Building a nanobody interface on a bacterial thioredoxin

The target was thioredoxin from a member of the Myxococcota, and the binder was a nanobody, with each chain numbered sequentially from its first residue.

Target sequence: MASELVKTVTDQTFDAEVLKSDVPVLLDFTATWCGPCKALSPIVDKIAKGYAGRLKVAKLDIDDSPQTPASLQIRGVPTVILFKGGREVGRSVGLAPESKLVAMFEAHLG

Starting nanobody: EVQLVESGGGLVQAGGSLRLSCVASGITFDIGSMAWYRQPPGNERDWVATISPRRTKYADSVKGRFTVSRDNAKNTLYLQMNSLEPEDTATYYCWDPRLGIWGQGTLVTVSS

The two are predicted to dock like this:
């Protein structure tokens, strides 16, 4: 259920789904083999539920979609980037608690 | 301490071949993915190829000419580059997203 609120973004859809979004986008850069990414997933799912309609939450698999991580100079996974108005406005590297992620994006919801 | 060290770069004539190596120390390769990127002079870093547990993928500009592989017993990632063109001139980096680290890079220069 929660994973249905987290959209999958690819190299082909990044511009339309992230840069051209009408609401801020919290984009989770992840990989299937990444243990810390699996630990982050329930936190991201909870944020997606709690902020539906005000924040788009999406994920991008770096193995399936390698160009976007390169253009954004992603150093590793997990990395969470906040986009608003077609540009990056915040970045959190590594496994982070919900409160840190909320602090990053909450000021941008309006 | 963990390091990625690229080697195998150099000057080569157009149409030639090179094999790049990236040796990891302090880690075991066999779980995650690794990738090759390149940075042409004066340009941004571009993705070249990825090897993951499930597949390999290549940028369109190198597909059919470059092959990525790895030897987990030797903790070594390879990039075989054939039919090299002047446009392939760049510093080549290996990347390990588990560690958030890049290698120091190895320069490939392809002369016409």
């Amino acid at each position: 259920m929660a994973s249905e609120l987290v959209k999958t973004v690819t190299d082909q859809t990044f511009d339309a789904e992230v840069l051209k979004s009408d609401v801020p986008v919290l984009l989770d850069f992840t990989a299937t083999w990444c243990g810390p990414c699996k630990a982050l997933s329930p936190i991201v799912d909870k944020i997606a539920k709690g902020y539906a309609g005000r924040l788009k939450v999406a994920k991008l698999d770096i193995d399936d979609s390698p160009q976007t991580p390169a253009s954004l100079q992603i150093r590793g996974v997990p990395t969470v980037i906040l986009f608003k108005g077609g540009r990056e406005v915040g970045r959190s590297v590594g496994l982070a608690p919900e409160s840190k992620l909320v602090a990053m994006f909450e000021a941008h919801l309006g | 301490e963990v390091q990625l060290v690229e080697s195998g770069g150099g000057l080569v004539q157009a149409g030639g071949s090179l094999r790049l190596s990236c040796v990891a120390s302090g880690i075991t390769f066999d779980i995650g993915s690794m990738a090759w990127y390149r940075q042409p002079p004066g340009n941004e870093r571009d993705w070249v190829a990825t090897i993951s547990p499930r597949r390999t993928k290549y940028a369109d500009s190198v597909k059919g000419r470059f092959t990525v592989s790895r030897d987990n017993a030797k903790n070594t990632l390879y990039l075989q580059m054939n039919s090299l063109e002047p446009e392939d001139t760049a510093t080549y980096y290996c990347w390990d997203p588990r560690l958030g680290i890049w290698g120091q890079g190895t320069l490939v220069t392809v002369s016409s």

The structures and binding effects described here were all model predictions, and experiments might show something different.

The first candidate, S52A+P53Y+I101N, was made from the starting nanobody, which served as the first incumbent. It was flagged by the model as a possible affinity loss. In the incumbent, Pro53 in CDR2 packed on the target's Trp33, while Ser52 made slight contact with the target's Asp63 and Ile101 in CDR3 made slight contact with Arg75. With the mutations, the model settled on no reliable placement. Swapping the greasy Ile101 for a polar asparagine may have contributed, but three changes came together and none could be singled out. The incumbent stayed.

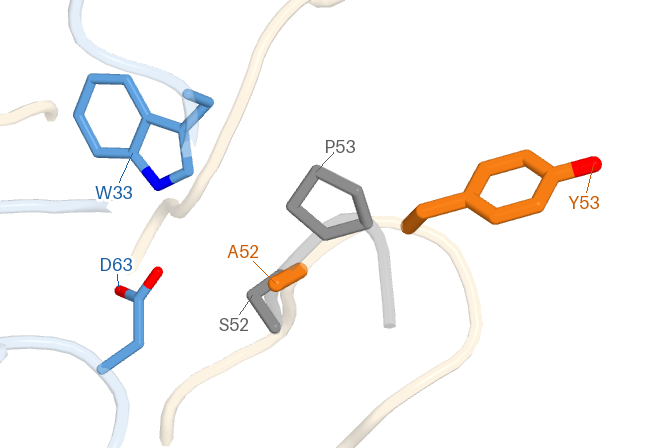
S52A and P53Y near the target's Trp33 and Asp63, laid onto the incumbent's pose, with old side chains gray, new ones orange and target residues blue. These views use one predicted model apiece and draw its polar contacts as dashes; the text goes by what most predictions agree on, which may be fewer bonds.

The second candidate was G32E+R98A+G100N. In the presence of these mutations, predicted binding to the target appeared diminished. Gly32 in CDR1 had only grazed the target's Trp33, Arg98 in CDR3 had packed on that same tryptophan, and Gly100 had lightly touched Arg75 and Gly76. No trustworthy pose replaced these contacts. One inference is that Glu32 brought a negative charge to a target surface already rich in aspartates, although the loss of Arg98 could have mattered as much. The starting nanobody remained the incumbent.

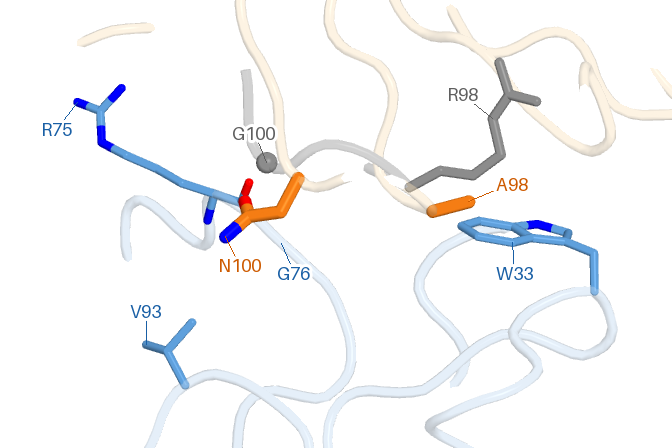
R98A and G100N with the target's Trp33, Arg75, Gly76 and Val93.

The third candidate carried I31T+P97V+G100A. In this variant, recognition of the target was predicted to be poorer. Pro97 in CDR3 was a central residue of the incumbent: it packed on the target's Trp33 and Ile62, and its backbone hydrogen-bonded with the backbone of Val77. Ile31 in CDR1 had no steady target contact, and Gly100 had only a slight one. Valine is hydrophobic, as proline is, so a loss of greasy character did not explain the result, and the contacts offered no clearer answer. The incumbent was kept.

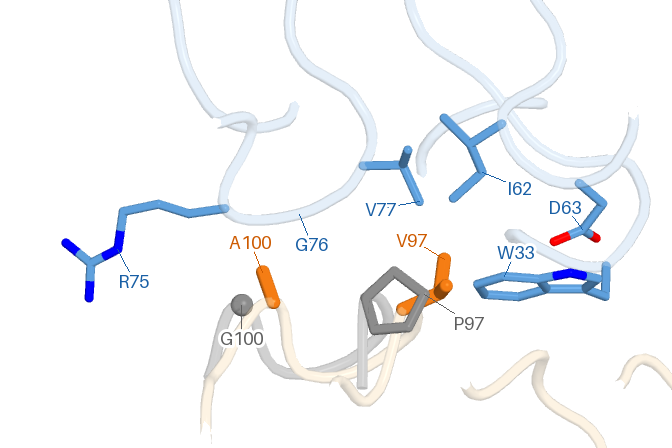
P97V and G100A, laid onto the incumbent's pose, with target residues including Trp33, Ile62, Arg75 and Val77.

Next came G32D+S52N+P97I, flagged as a possible affinity loss in the predictions. It altered three places already met: Gly32 beside the target's Trp33, Ser52 beside Asp63, and Pro97 against Trp33 and Ile62. Again the binder could not be placed with confidence. As with glutamate, an aspartate at position 32 may have been repelled by the target's acidic residues. That remained an inference, since Ser52 and Pro97 changed at the same time. The starting nanobody was still the incumbent.

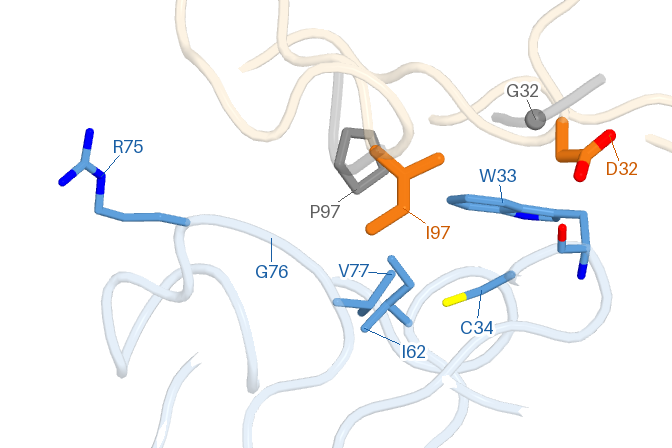
G32D and P97I, laid onto the incumbent's pose, with target residues including Trp33, Ile62, Arg75 and Val77.

The fifth candidate was G32I+P97W+R98D. In its presence, predicted binding to the target appeared essentially unaffected. This time the model did give a pose. Trp97 kept the contacts with the target's Trp33 and Ile62 and added Pro69, Ile74 and Gly76. Binder Arg54 gained salt bridges with Asp61 and Asp64, and Trp47 reached Ala70. Against that, Trp95 no longer packed on Ile62, and Ile32 found no steady contact. Asp98 still packed on Trp33, but its negative charge may have offset some of the gains on this acidic surface. With no predicted advantage, the candidate was set aside and the incumbent stayed.

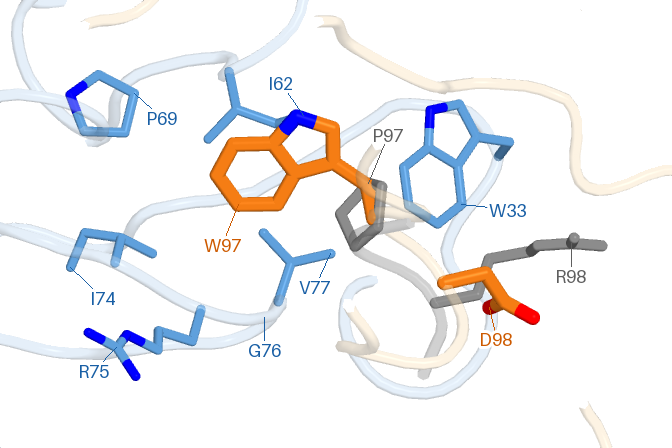
P97W and R98D with target residues including Trp33, Ile62, Pro69, Ile74 and Gly76.

The sixth candidate was I31L+W95Y+R98D. In this variant, recognition of the target was predicted to be poorer. Trp95 in CDR3 had packed on the target's Ile62, Ile74 and Arg75, and its side chain had hydrogen-bonded to the backbone of Arg75. Tyrosine is also aromatic but smaller, so it may have covered less of that surface. The model gave no dependable pose to test the idea, and the charge reversal at position 98 was an equally possible cause. The starting nanobody remained the incumbent.

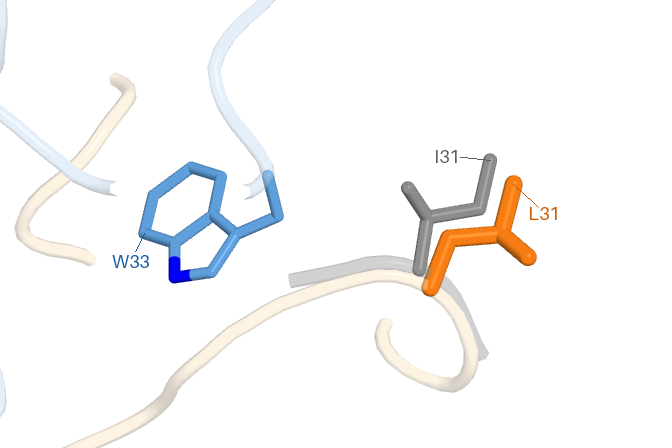
I31L near the target's Trp33, laid onto the incumbent's pose.

I31L+G32I+K57H followed, and it too was flagged as a possible affinity loss by the model. Lys57 in CDR2 had used its side chain to hydrogen-bond to the backbone of the target's Asp64. Histidine is shorter and usually carries less positive charge, so it was probably a weaker partner for an acidic neighborhood. The other two mutations were in CDR1, where Ile31 had no steady contact and Gly32 only a faint one. No firm pose emerged, and the three effects could not be separated. The incumbent was unchanged.

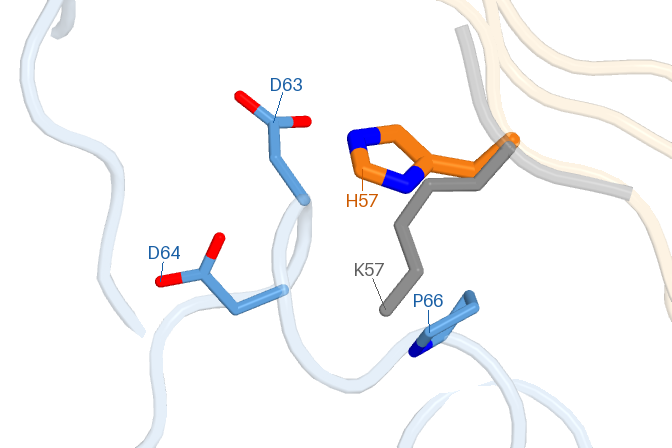
K57H near the target's Asp63, Asp64 and Pro66, laid onto the incumbent's pose.

The eighth candidate carried a single mutation, R55Y. In its presence, predicted binding to the target appeared diminished. Arg55 in CDR2 had formed a salt bridge with the target's Asp64. Tyrosine is neutral and could not replace that charge pairing, which was the likely reason for the loss in this version of the interface. Because nothing else changed, the predicted effect belonged to this substitution alone. The starting nanobody remained the incumbent.

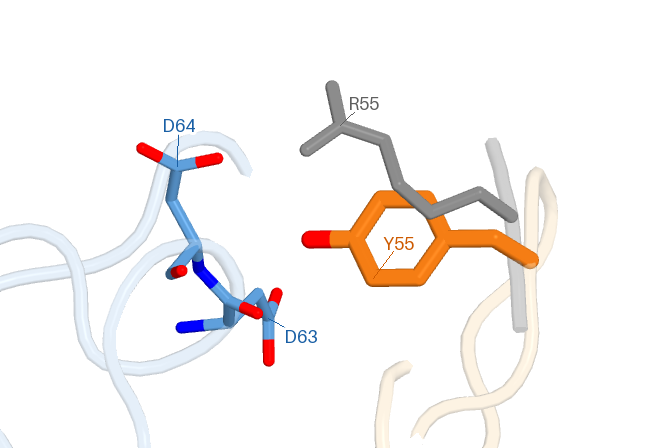
R55Y with the target's Asp63 and Asp64.

S52F+G100S was tried next, and in this variant recognition of the target was predicted to be poorer. Both original residues were small and made only light contact, Ser52 with the target's Asp63 and Gly100 with Arg75 and Gly76. A bulky, greasy phenylalanine beside a charged aspartate was a doubtful match, though the model provided no reliable pose to show what went wrong. Nor could the glycine-to-serine change be cleared of blame. The incumbent stayed.

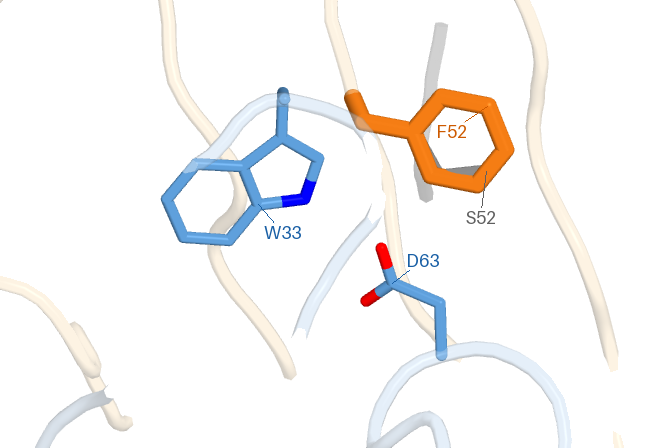
S52F with the target's Trp33 and Asp63.

The tenth candidate was another single mutation, R98P, and the model flagged it as a possible affinity loss. Arg98 in CDR3 had packed on the target's Trp33. Proline is much smaller and uncharged, so it probably gave up part of that cover in a design where the arginine was in use. No confident placement was recovered. The starting nanobody was retained as the incumbent.

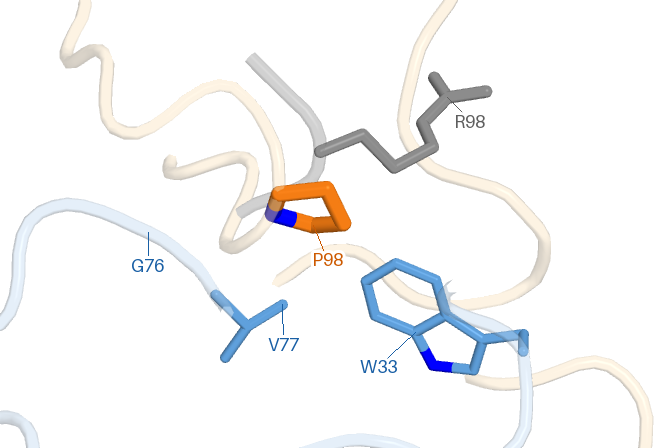
R98P near the target's Trp33, Gly76 and Val77, laid onto the incumbent's pose.

R98P then reappeared with two companions, as I31F+R98P+G100Q. In the presence of this set, predicted binding to the target appeared diminished. Since R98P had already looked harmful by itself in the same incumbent, it was a sufficient explanation. Whether Phe31 or Gln100 made matters worse could not be told, because the model again found no pose it could support. All that was clear was that neither one rescued the proline. The incumbent was kept.

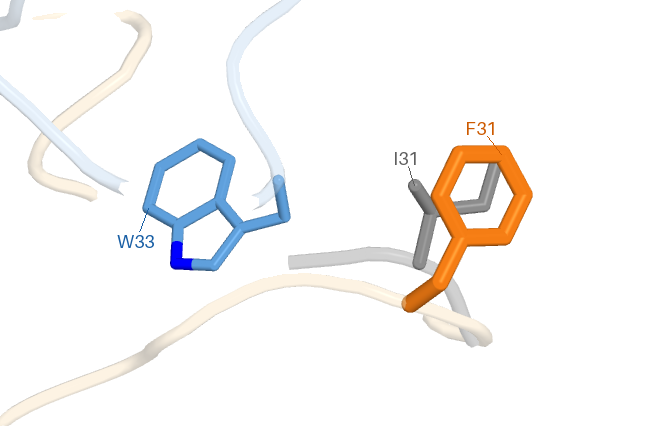
I31F near the target's Trp33, laid onto the incumbent's pose.

The twelfth candidate was S33N+R55K. In this variant, recognition of the target was predicted to be poorer. Ser33 in CDR1 had packed on the target's Trp33 and hydrogen-bonded to both Trp33 and Asp63. Asparagine is polar too, but larger, and may have fitted less well. Lysine at position 55 kept the positive charge opposite Asp64, so a simple loss of charge did not account for the result. The two changes were not separated, and no steady pose was found. The starting nanobody remained the incumbent.

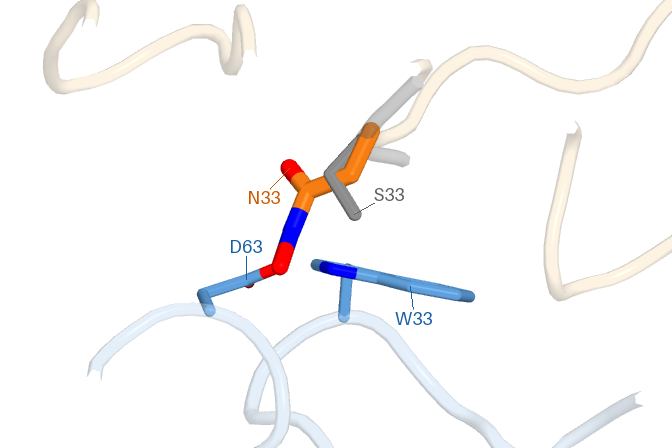
S33N with the target's Trp33 and Asp63.

G32Q+S33N+R55L was flagged as a possible affinity loss in the predictions. It combined the same asparagine at position 33 with a neutral, polar glutamine beside it and a greasy leucine at position 55. Leucine could not form the salt bridge that Arg55 had made with the target's Asp64, which was one likely cost. With all three residues altered and no dependable pose, the shares of blame stayed unknown. The incumbent was unchanged.

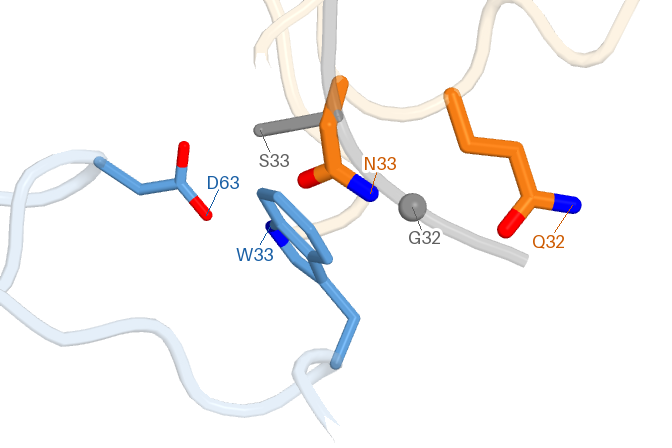
G32Q and S33N with the target's Trp33 and Asp63.

The next candidate, P97F+R98N, changed two neighbors in CDR3. In its presence, predicted binding to the target appeared diminished. Phenylalanine brought an aromatic ring to the place where Pro97 had packed on the target's Trp33 and Ile62, so aromatic character at position 97 was not enough to carry this pair. Asparagine, meanwhile, removed the charge and length of Arg98, which may have been the cost. The model offered no firm pose to decide between them. The starting nanobody was still the incumbent.

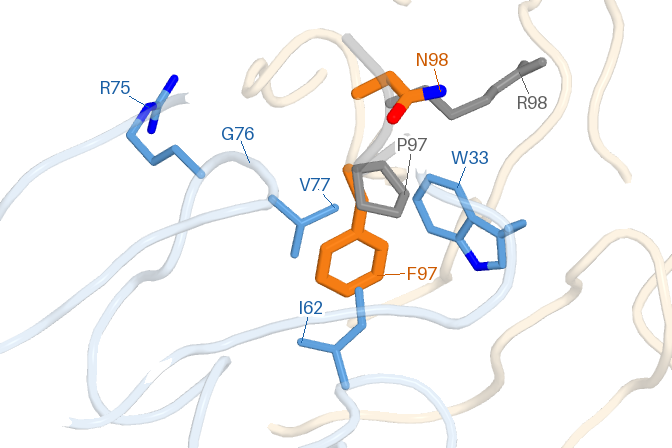
P97F and R98N with target residues including Trp33, Ile62, Arg75 and Val77.

The fifteenth candidate was G32I+P97W, the earlier trio without R98D. In this variant, recognition of the target was predicted to be better. Ile32 now packed on the target's Trp33, and Trp97 spread over Trp33, Ile62, Ile74, Arg75 and Gly76. Trp47 gained Ala70, Thr50 gained Pro66, and Arg54 formed a salt bridge with Asp61. Trp95 lost Ile62, and Arg98 lost its packing on Trp33. Tryptophan's large aromatic surface probably supplied much of the gain, though Ile32 arrived with it. The comparison with the trio also suggested that Asp98 had been the burden there. This candidate became the new incumbent.

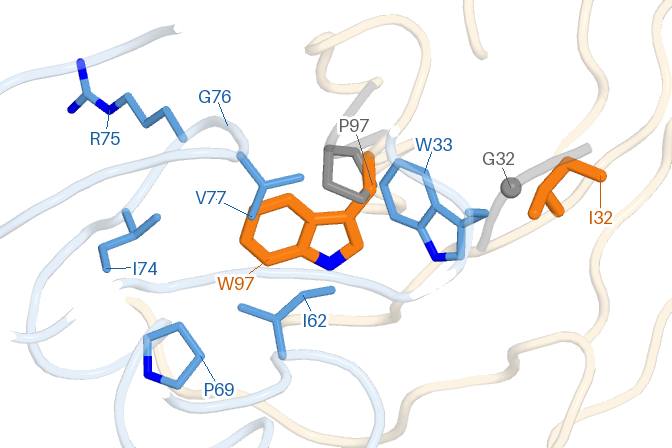
G32I and P97W with target residues including Trp33, Ile62, Pro69, Ile74 and Arg75.

R55Y was then tested again, now in the new incumbent, and this time it was flagged by the model as a possible affinity gain. Arg55 had packed on the target's Asp64 and formed a salt bridge with it. Tyr55 packed on both Asp63 and Asp64, while Lys57 took up a salt bridge with Asp64. Arg54 lost its salt bridges with Asp61 and Asp64. The inference was that Lys57 now met the need for positive charge, leaving position 55 free to offer an aromatic surface. The same mutation had looked harmful in the starting nanobody, so its value depended on its surroundings. It was carried forward as the incumbent.

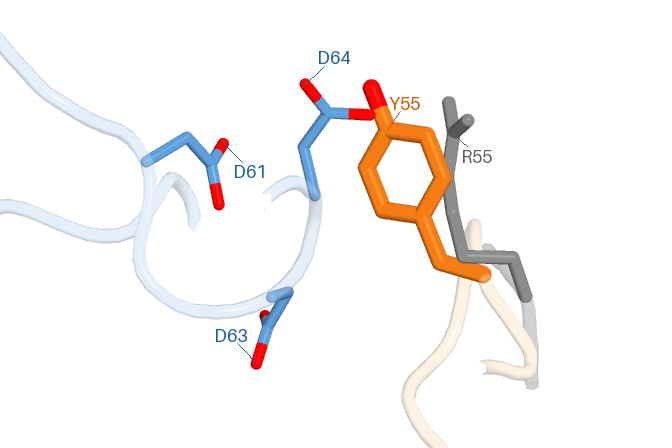
R55Y with the target's Asp61, Asp63 and Asp64.

The following candidate was T50S+R98P+G100A. In the presence of these mutations, predicted binding to the target appeared enhanced. Ser50 in CDR2 kept Thr50's packing on the target's Pro66. Arg98, which by now only brushed Trp33, gave way to a proline that packed on it, and Ala100 made slight contact with Arg75. R98P had looked harmful in the starting nanobody, but there the arginine had been packed on Trp33 and there was more to lose. The gain belonged to the set, not to any one member. The candidate became the incumbent.

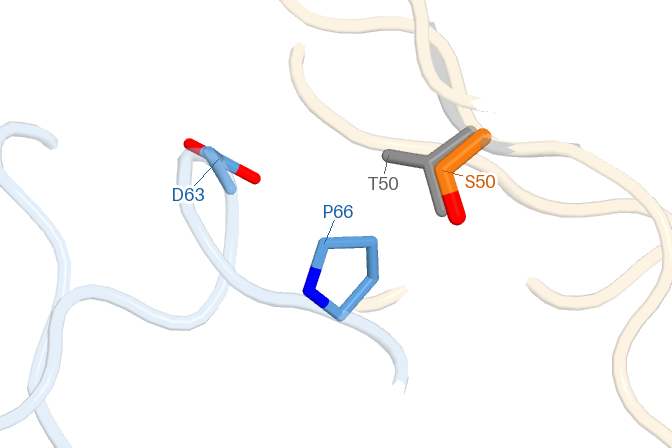
T50S with the target's Asp63 and Pro66.

Next was P53I+Y55F+L99R, and in this variant recognition of the target was predicted to be better. Phe55 held the same packing on the target's Asp63 and Asp64 as Tyr55, which suggested that the aromatic ring mattered more there than the hydroxyl. Arg54 regained a salt bridge with Asp61. Ile53 and Arg99 had no steady target contact, so the contacts did not show what either contributed. The three changes were carried forward together as the new incumbent.

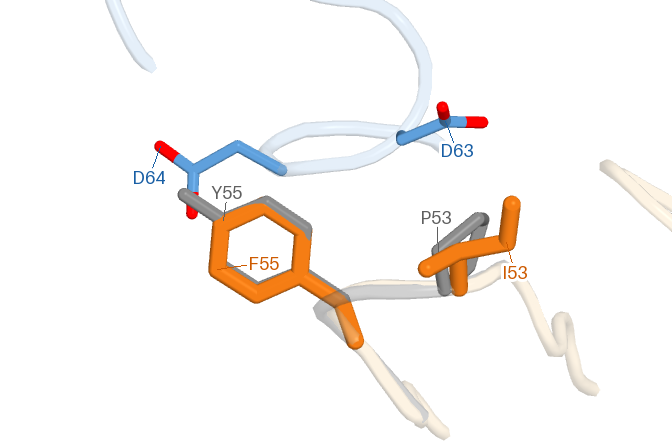
P53I and Y55F with the target's Asp63 and Asp64.

The nineteenth candidate returned to CDR1 with a single mutation, S33K. The model flagged it as a possible affinity loss, and a large one. In the incumbent, Ser33 had packed on the target's Trp33 and hydrogen-bonded to Asp63. Lysine's positive charge might have been expected to suit an aspartate, yet the model lost any confident pose. The likeliest reason was size, since a long side chain replaced a very small one at a close contact. The incumbent stayed in place.

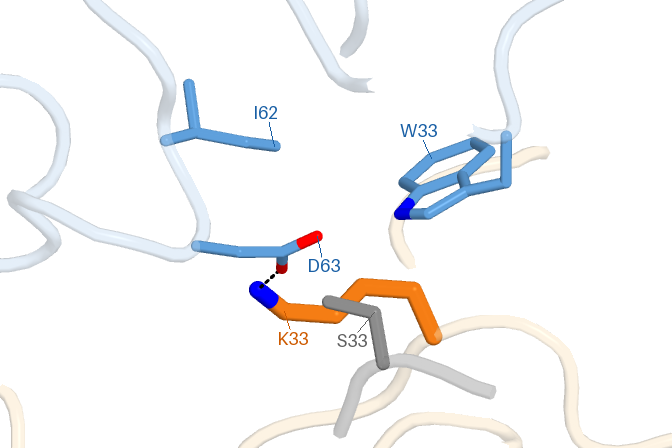
S33K with the target's Trp33, Ile62 and Asp63.

The best design overall was therefore the one that had joined P53I+Y55F+L99R to the earlier gains, and it was predicted to bind far better than the starting nanobody.

Final nanobody: EVQLVESGGGLVQAGGSLRLSCVASGITFDIISMAWYRQPPGNERDWVASISIRFTKYADSVKGRFTVSRDNAKNTLYLQMNSLEPEDTATYYCWDWPRAIWGQGTLVTVSS

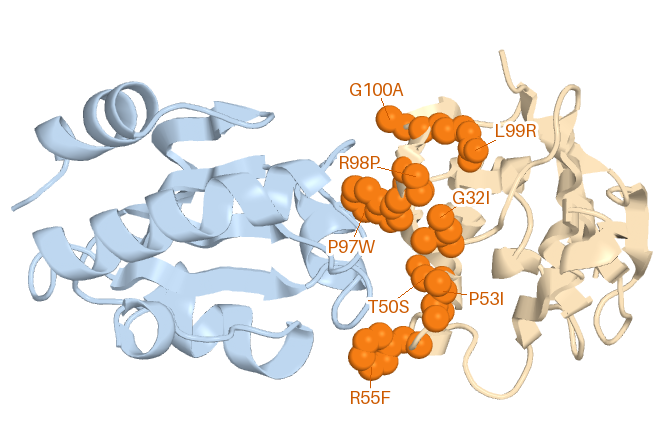
The whole final complex, with the target pale blue, the binder pale orange, and side chains that differ from the start shown as orange spheres.

Taken together, the predictions favored a binder that covered the target's Trp33 and the neighboring Ile62, Ile74, Arg75 and Gly76 with a broad aromatic side chain. Tryptophan at position 97 did this. Valine, isoleucine and phenylalanine did not succeed there, though each was tried alongside other changes. Isoleucine at position 32 supported the tryptophan, while acidic residues at 32 or 98 were best avoided near the target's aspartates.

Position 33 favored a small serine touching Trp33 and Asp63. Lysine was strongly disfavored, and asparagine failed in company. Facing Asp61, Asp63 and Asp64, the predictions favored positive charge from Arg54 and Lys57, with an aromatic ring at position 55 once the tryptophan was in place. Histidine at 57 fared badly, though not alone. Framework residues Tyr37 and Trp47, never varied, packed around Pro66, Gln67 and Ala70, and a small residue at position 50 sat well against Pro66. Trp95 was worth keeping on Arg75, as its one replacement, tyrosine, failed alongside other changes. Small residues also looked safer at positions 52 and 100, but no trial isolated either one.

The broadest lesson concerned order. R55Y and R98P each looked harmful in the starting nanobody, yet both belonged to improved candidates once Trp97 and Ile32 were present. The predictions therefore favored settling the central aromatic contact first, then testing its neighbors again.